# Nanobody mutations at a helical site on an anti-sigma factor antagonist

A tryptophan projecting from a helix was the most distinctive residue of the site on the target, an anti-sigma factor antagonist from Streptosporangium. The site also included a largely aliphatic helical stretch and the loop after it. The binder was a nanobody.

Target sequence: MRDGAVSHFSVSVTDYRGCSVIALDGELDALSVPLLQQVLGDALARGRTHLVIDVAKLTFCDSTGIWVLAEGHQRAAAAGGRLTLAYVHGVLKRLLEVIRQAGVLPLDVEFITTLEW

Starting nanobody sequence: QVQLVESGGGMVQPGGSLRLSCAASGFTFSDYWMSWVRRAPGKGPEWVSTIAEDGDRTSYADSVKGRFTISRDNAKNTLYLQMNSLKPEDTALYYCTALSFTQDDDYLDPRLYWGQGTQVTVSS

The predicted pose of the binder on its target:
Amino acid sequence: MRDGAVSHFSVSVTDYRGCSVIALDGELDALSVPLLQQVLGDALARGRTHLVIDVAKLTFCDSTGIWVLAEGHQRAAAAGGRLTLAYVHGVLKRLLEVIRQAGVLPLDVEFITTLEW
Amino acid sequence: QVQLVESGGGMVQPGGSLRLSCAASGFTFSDYWMSWVRRAPGKGPEWVSTIAEDGDRTSYADSVKGRFTISRDNAKNTLYLQMNSLKPEDTALYYCTALSFTQDDDYLDPRLYWGQGTQVTVSS
């Protein structure tokens, strides 16, 4: 498990058979995205290409945060995997649906409402 | 009134180049992600490229990487797409789009604007 924290944001990683779950807690913005980028890079470097970003405890996400998630998906897809968001809620859900419906960004990210193993 | 007006389309031979422009007005241009989206005959919209508010982040569809370059001039409220090494499969109506990430109190109010499109035709 590769965890980290900065002010108002923490990340915890749990590896399962078949995927890595990266749980976000707090606010994803310009101050915290470097930690997420590092965690994503480390997971990919370890050969973990099926990534689940658990956003149940994510309380804020700005355009920089969305950009990092989109880059993470592209990197996972280039490695033959995918990046999936779990427990998408609130304003993030509405924003992602507008982006997907308009086709204005490559967020080919599956929404999951429940983790099932 | 919000306006996005694309220009620069036309007919070109395979391997040729075109530069598209999108003139924006009626909103604060520098607060928006700007994108190019294309629609080929009989097909749905296909994302081409997006550029962040200040222009320091760009992203491209795999089908155009290395051939197309997105850019913006926030002083002129203008979005550009430089298209090189054009192929017949690039034939489409190219739209300029603008998306904001606005939150007002407890509301998310994303604003999405579309232009009318400019036609690009690549034929041998």

All structures and effects on binding were a prediction model's estimates, presumably reasonable but not measured. Numbering ran sequentially along each chain rather than by an antibody scheme. Each trial mutated the baseline, the best nanobody so far, and was compared with it.

## Trial 1: R to L at position 57

Binder R57 in CDR2, which lay against target W67, became leucine. The mutation was predicted to diminish binding and was discarded. No reliable pose emerged, perhaps because leucine lacked arginine's reach and the charged group that can stack on an aromatic ring.

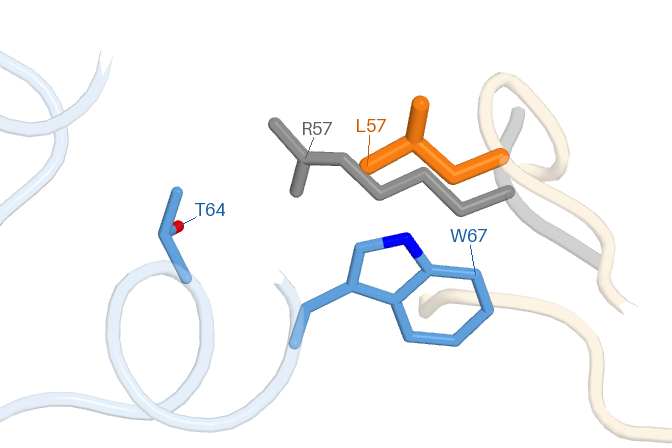
R to L at position 57, with the old side chain in gray, the new one in orange and target T64 and W67 in blue. These views use one predicted model apiece and draw its polar contacts as dashes; the text goes by what most predictions agree on, which may be fewer bonds.

## Trial 2: S to V at position 35

Valine replaced binder S35, a CDR1 residue hydrogen-bonded to the backbone of target V104. This was predicted to diminish binding greatly, so serine stayed. The variant could not be placed with confidence; a branched side chain may have crowded the target loop.

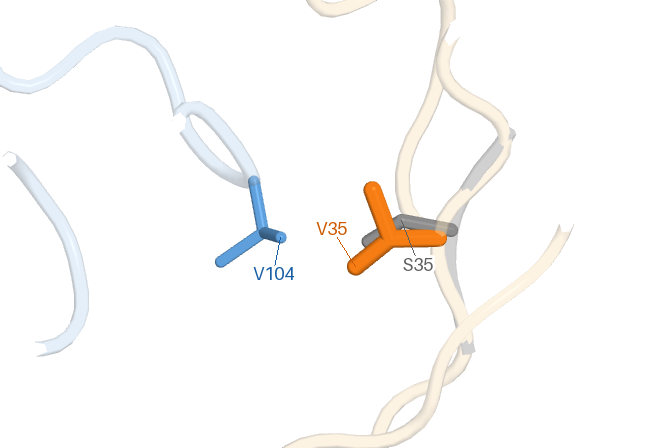
S to V at position 35 near target V104, with the variant overlaid on the baseline pose.

## Trial 3: L to H at position 112

In CDR3, binder L112 rested on target A102 and was changed to histidine. Predicted to boost binding, this variant became the baseline. H112 still touched target A102, while binder W33 reached target I99 and the backbone of binder D106 hydrogen-bonded to target R94. Other contacts disappeared, including the hydrogen bond from binder S35, so the benefit may have reflected a wider resettling of the interface.

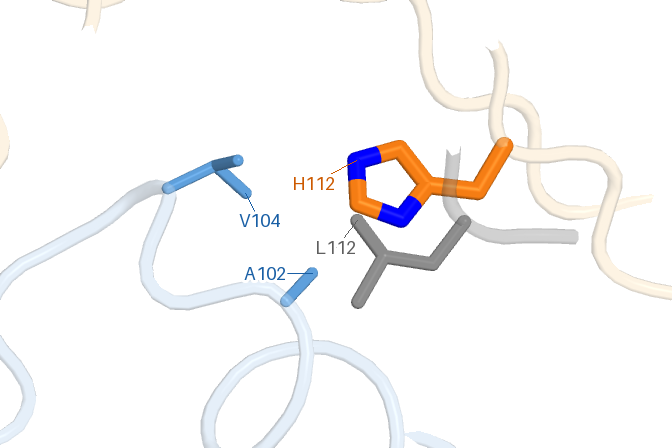
L to H at position 112, with target A102 and V104.

## Trial 4: R to K at position 57

Binder R57, which now formed a salt bridge with target E71 besides touching target W67, became lysine. The exchange was predicted to diminish binding and was dropped. Lysine kept the tryptophan contact but not the salt bridge, suggesting that positive charge alone could not replace arginine's broad guanidinium group.

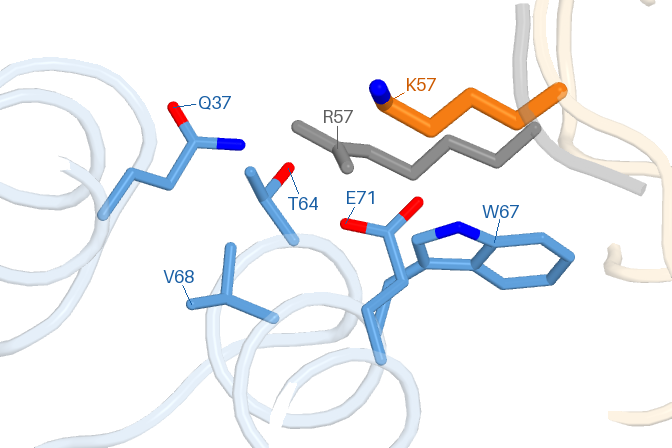
R to K at position 57, with target Q37, T64, W67, V68 and E71.

## Trial 5: W to P at position 33

Proline replaced binder W33, the CDR1 residue contacting target S63, I66, W67, I99, V104 and L105. It was predicted to diminish binding severely, and the baseline stood. No dependable pose was found. Proline probably left a large gap and may also have distorted the backbone.

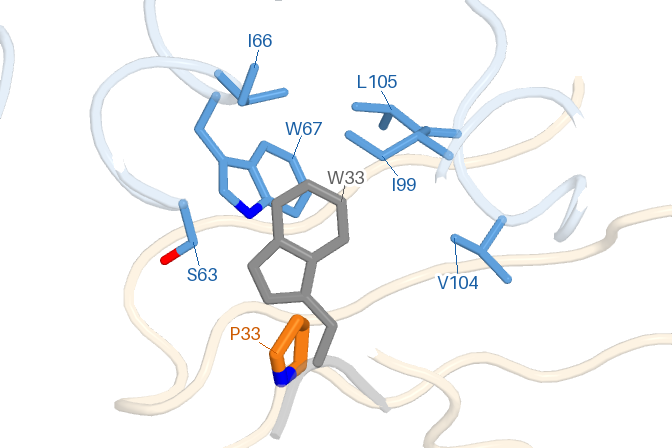
W to P at position 33, overlaid on the baseline pose among target S63, I66, W67, I99, V104 and L105.

## Trial 6: R to I at position 57

Binder R57, the partner of target W67 and E71, was changed to isoleucine. This mutation was predicted to diminish binding sharply and was rejected. The complex was left uncertain, plausibly because a short, branched hydrocarbon could neither pair with glutamate nor lie along the ring as arginine could.

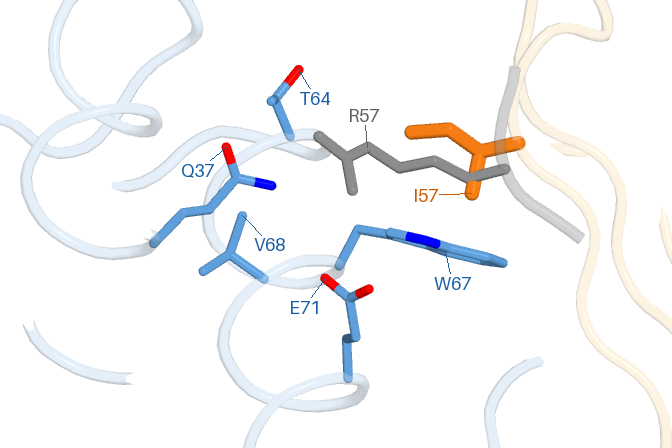
R to I at position 57, with target Q37, T64, W67, V68 and E71.

## Trial 7: W to L at position 33

Leucine took the place of binder W33, which spanned both helical stretches and the target loop. Because this was predicted to diminish binding, tryptophan was retained. L33 packed against target W67 alone, suggesting that the position needed the breadth of the indole ring as well as hydrophobicity.

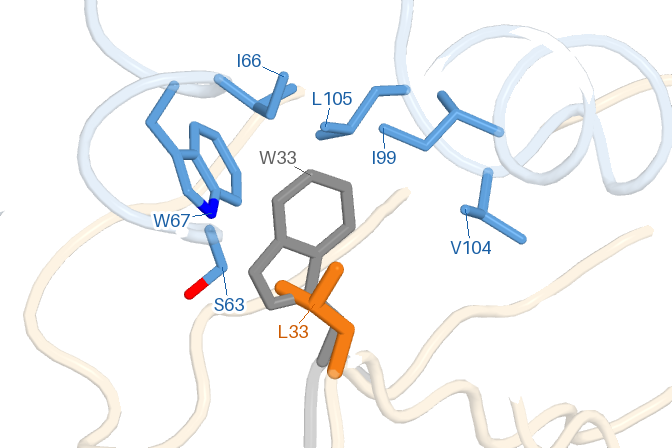
W to L at position 33, with target S63, I66, W67, I99, V104 and L105.

## Trial 8: A to E at position 52

Binder A52 in CDR2 sat against target W67 and was mutated to glutamate. The change was predicted to diminish binding markedly and was abandoned. It yielded no trustworthy pose, probably because a longer, charged side chain fitted poorly where a methyl group had met the ring.

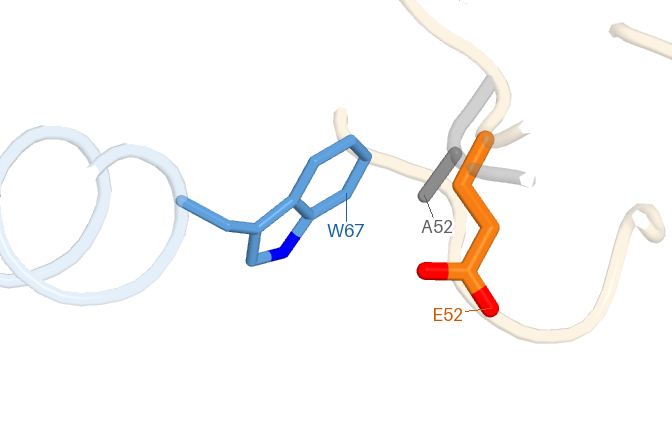
A to E at position 52, beside target W67.

## Trial 9: F to M at position 101

Methionine replaced binder F101, a CDR3 residue touching target L95 and I99. It was predicted to boost binding and was carried forward. M101 packed against target I99, and binder L99 gained contacts with target V98 and A102, although binder W47 lost target G103. The flexible side chain may have let CDR3 settle more closely against the helix.

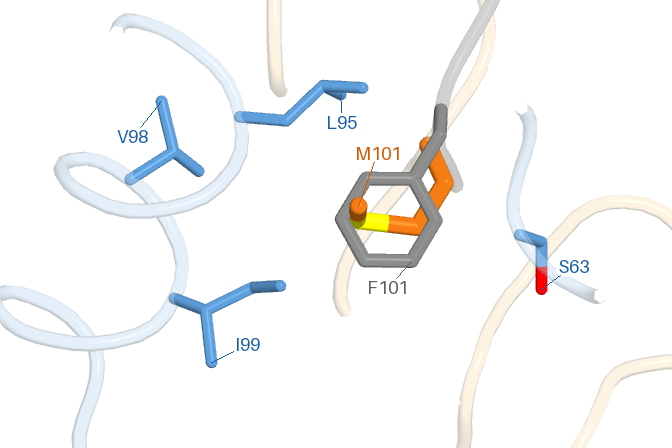
F to M at position 101, with target S63, L95, V98 and I99.

## Trial 10: S to H at position 35 and E to L at position 53

Binder S35, then resting against target V104, became histidine, and binder E53, hydrogen-bonded to target S63, became leucine. Together they were predicted to diminish binding greatly, and neither was kept. Without a reliable pose or separate variants, crowding at the loop and loss of the hydrogen bond both remained possible causes.

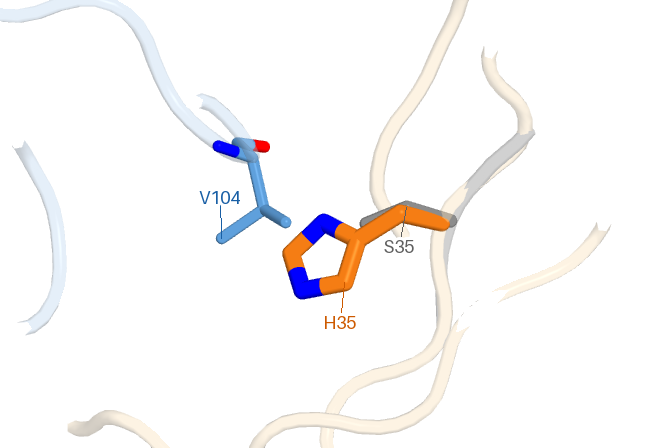
S to H at position 35 near target V104, with the variant overlaid on the baseline pose.

## Trial 11: I to T at position 51 and E to S at position 53

In CDR2, threonine replaced binder I51, which only grazed target W67, and serine replaced binder E53, the partner of target S63. The pair was predicted to diminish binding substantially and was discarded. The binding mode was unresolved. Serine may have been too short to keep the hydrogen bond, or threonine may have unsettled the packing beneath CDR2.

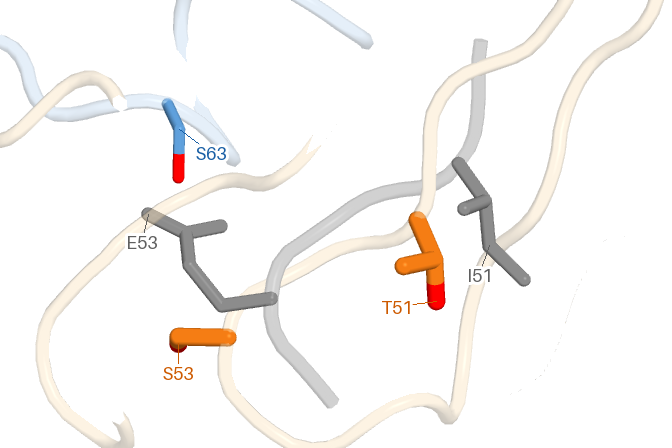
I to T at position 51 and E to S at position 53, with target S63.

## Trial 12: H to T at position 112

Binder H112, in contact with target A102, became threonine. Histidine stayed, since the mutation was predicted to diminish binding strongly. T112 hardly reached that alanine, binder L99 lost it too, and binder W33 lost target V104. Threonine was probably too short to support this edge of the interface.

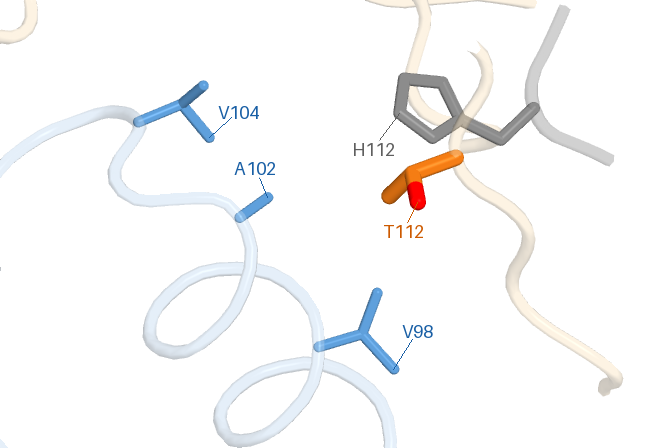
H to T at position 112, with target V98, A102 and V104.

## Trial 13: A to Y at position 52

Tyrosine was substituted for binder A52, next to target W67. This was predicted to diminish binding severely, leaving the baseline unchanged. As with glutamate, no credible pose resulted. That such different side chains fared alike suggested a shortage of space beside the target tryptophan.

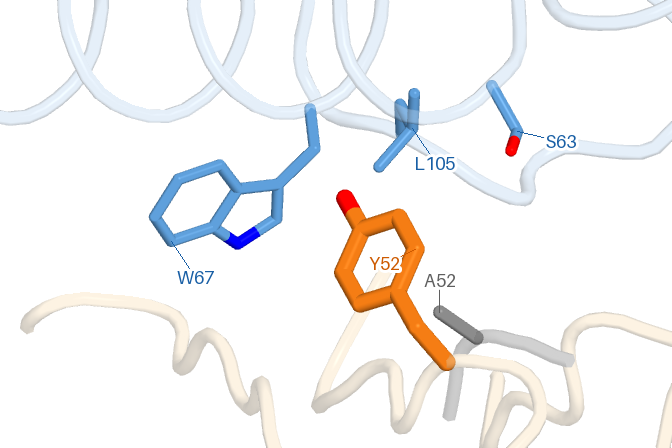
A to Y at position 52, with target S63, W67 and L105.

## Trial 14: P to I at position 110 and H to Y at position 112

Binder P110 and H112, lying against target V98 and A102, became isoleucine and tyrosine, respectively. The combination was predicted to diminish binding and was not adopted. Both contacts persisted and Y112 also reached target V104, but binder S35, W47 and L99 lost target V104, L105 and V98, respectively. Added bulk at either position may have displaced neighboring packing.

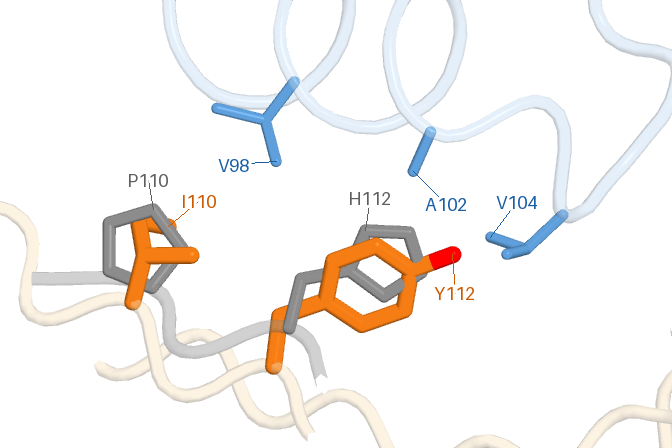
P to I at position 110 and H to Y at position 112, with target V98, A102 and V104.

## Trial 15: L to F at position 99 and P to E at position 110

Binder L99, touching target V98 and A102, became phenylalanine, while binder P110, also on target V98, became glutamate. The pair was predicted to boost binding and entered the baseline. F99 covered target V98, I99, A102 and V104, and E110 kept the contact with target V98. The ring's wider coverage may have outweighed losses elsewhere, including binder W47's contact with target L105, but neither mutation was tested alone.

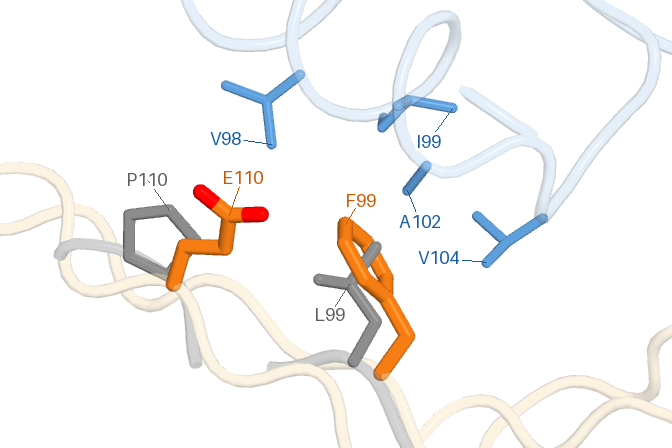
L to F at position 99 and P to E at position 110, with target V98, I99, A102 and V104.

## Trial 16: W to F at position 33 and S to M at position 35

Phenylalanine replaced binder W33, whose broad contacts now included a hydrogen bond to target S63, and methionine replaced binder S35, which just brushed target V104. These mutations were predicted to diminish binding greatly and were dropped. F33 lost the hydrogen bond along with target I66, W67 and I99. M35 packed against target V104, which binder W47 no longer did. The smaller ring, crowding by methionine or both may have been responsible.

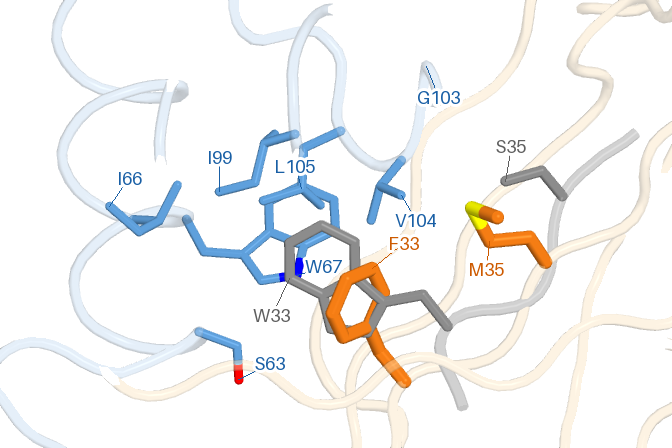
W to F at position 33 and S to M at position 35, with target S63, I66, W67, I99, G103, V104 and L105.

## Trial 17: D to E at position 105

Binder D105 in CDR3, in marginal contact with target V91, became glutamate. Binding was predicted to stay essentially unchanged, and aspartate was retained. E105 likewise only skimmed that valine, although binder L108 gained a contact with target V98. The position was probably too peripheral for an extra methylene to matter.

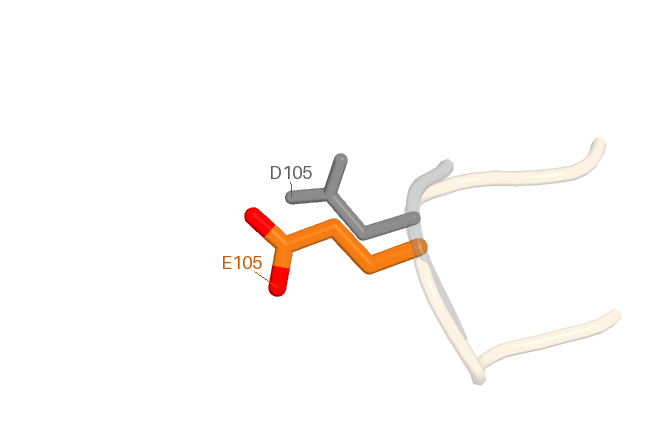
D to E at position 105, with no target residue near enough to be drawn.

## The final design and the target's preferences

The best design arose in trial 15 and carried L to F at position 99, F to M at position 101, P to E at position 110 and L to H at position 112. Together, these mutations were predicted to boost binding greatly over the starting nanobody, and the interface was modelled with confidence.

Final nanobody sequence: QVQLVESGGGMVQPGGSLRLSCAASGFTFSDYWMSWVRRAPGKGPEWVSTIAEDGDRTSYADSVKGRFTISRDNAKNTLYLQMNSLKPEDTALYYCTAFSMTQDDDYLDERHYWGQGTQVTVSS

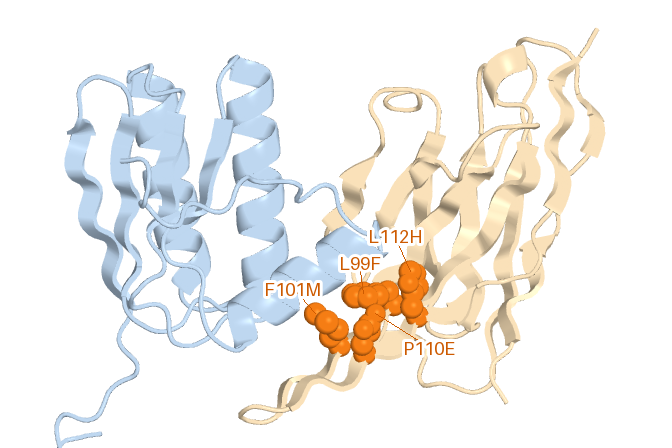
The final complex, with the target in pale blue, the binder in pale orange and side chains that differed from the start as orange spheres.

Around target W67, the predictions favored a broad tryptophan at binder position 33, a small alanine at 52 and an arginine at 57 able to reach target E71. Binder E53 and T50 supplied hydrogen bonds to target S63 and the backbone of target V104, respectively, and binder W47 covered the target loop, though their individual contributions were not isolated.

Along the aliphatic helix from target V91 to A102, the predictions favored flexible methionine at binder position 101, histidine at 112, and phenylalanine at 99 paired with glutamate at 110. They argued against shrinking binder residue 33, enlarging 35 or 52, shortening 112 to threonine, or trading the arginine at 57 for lysine or an aliphatic side chain.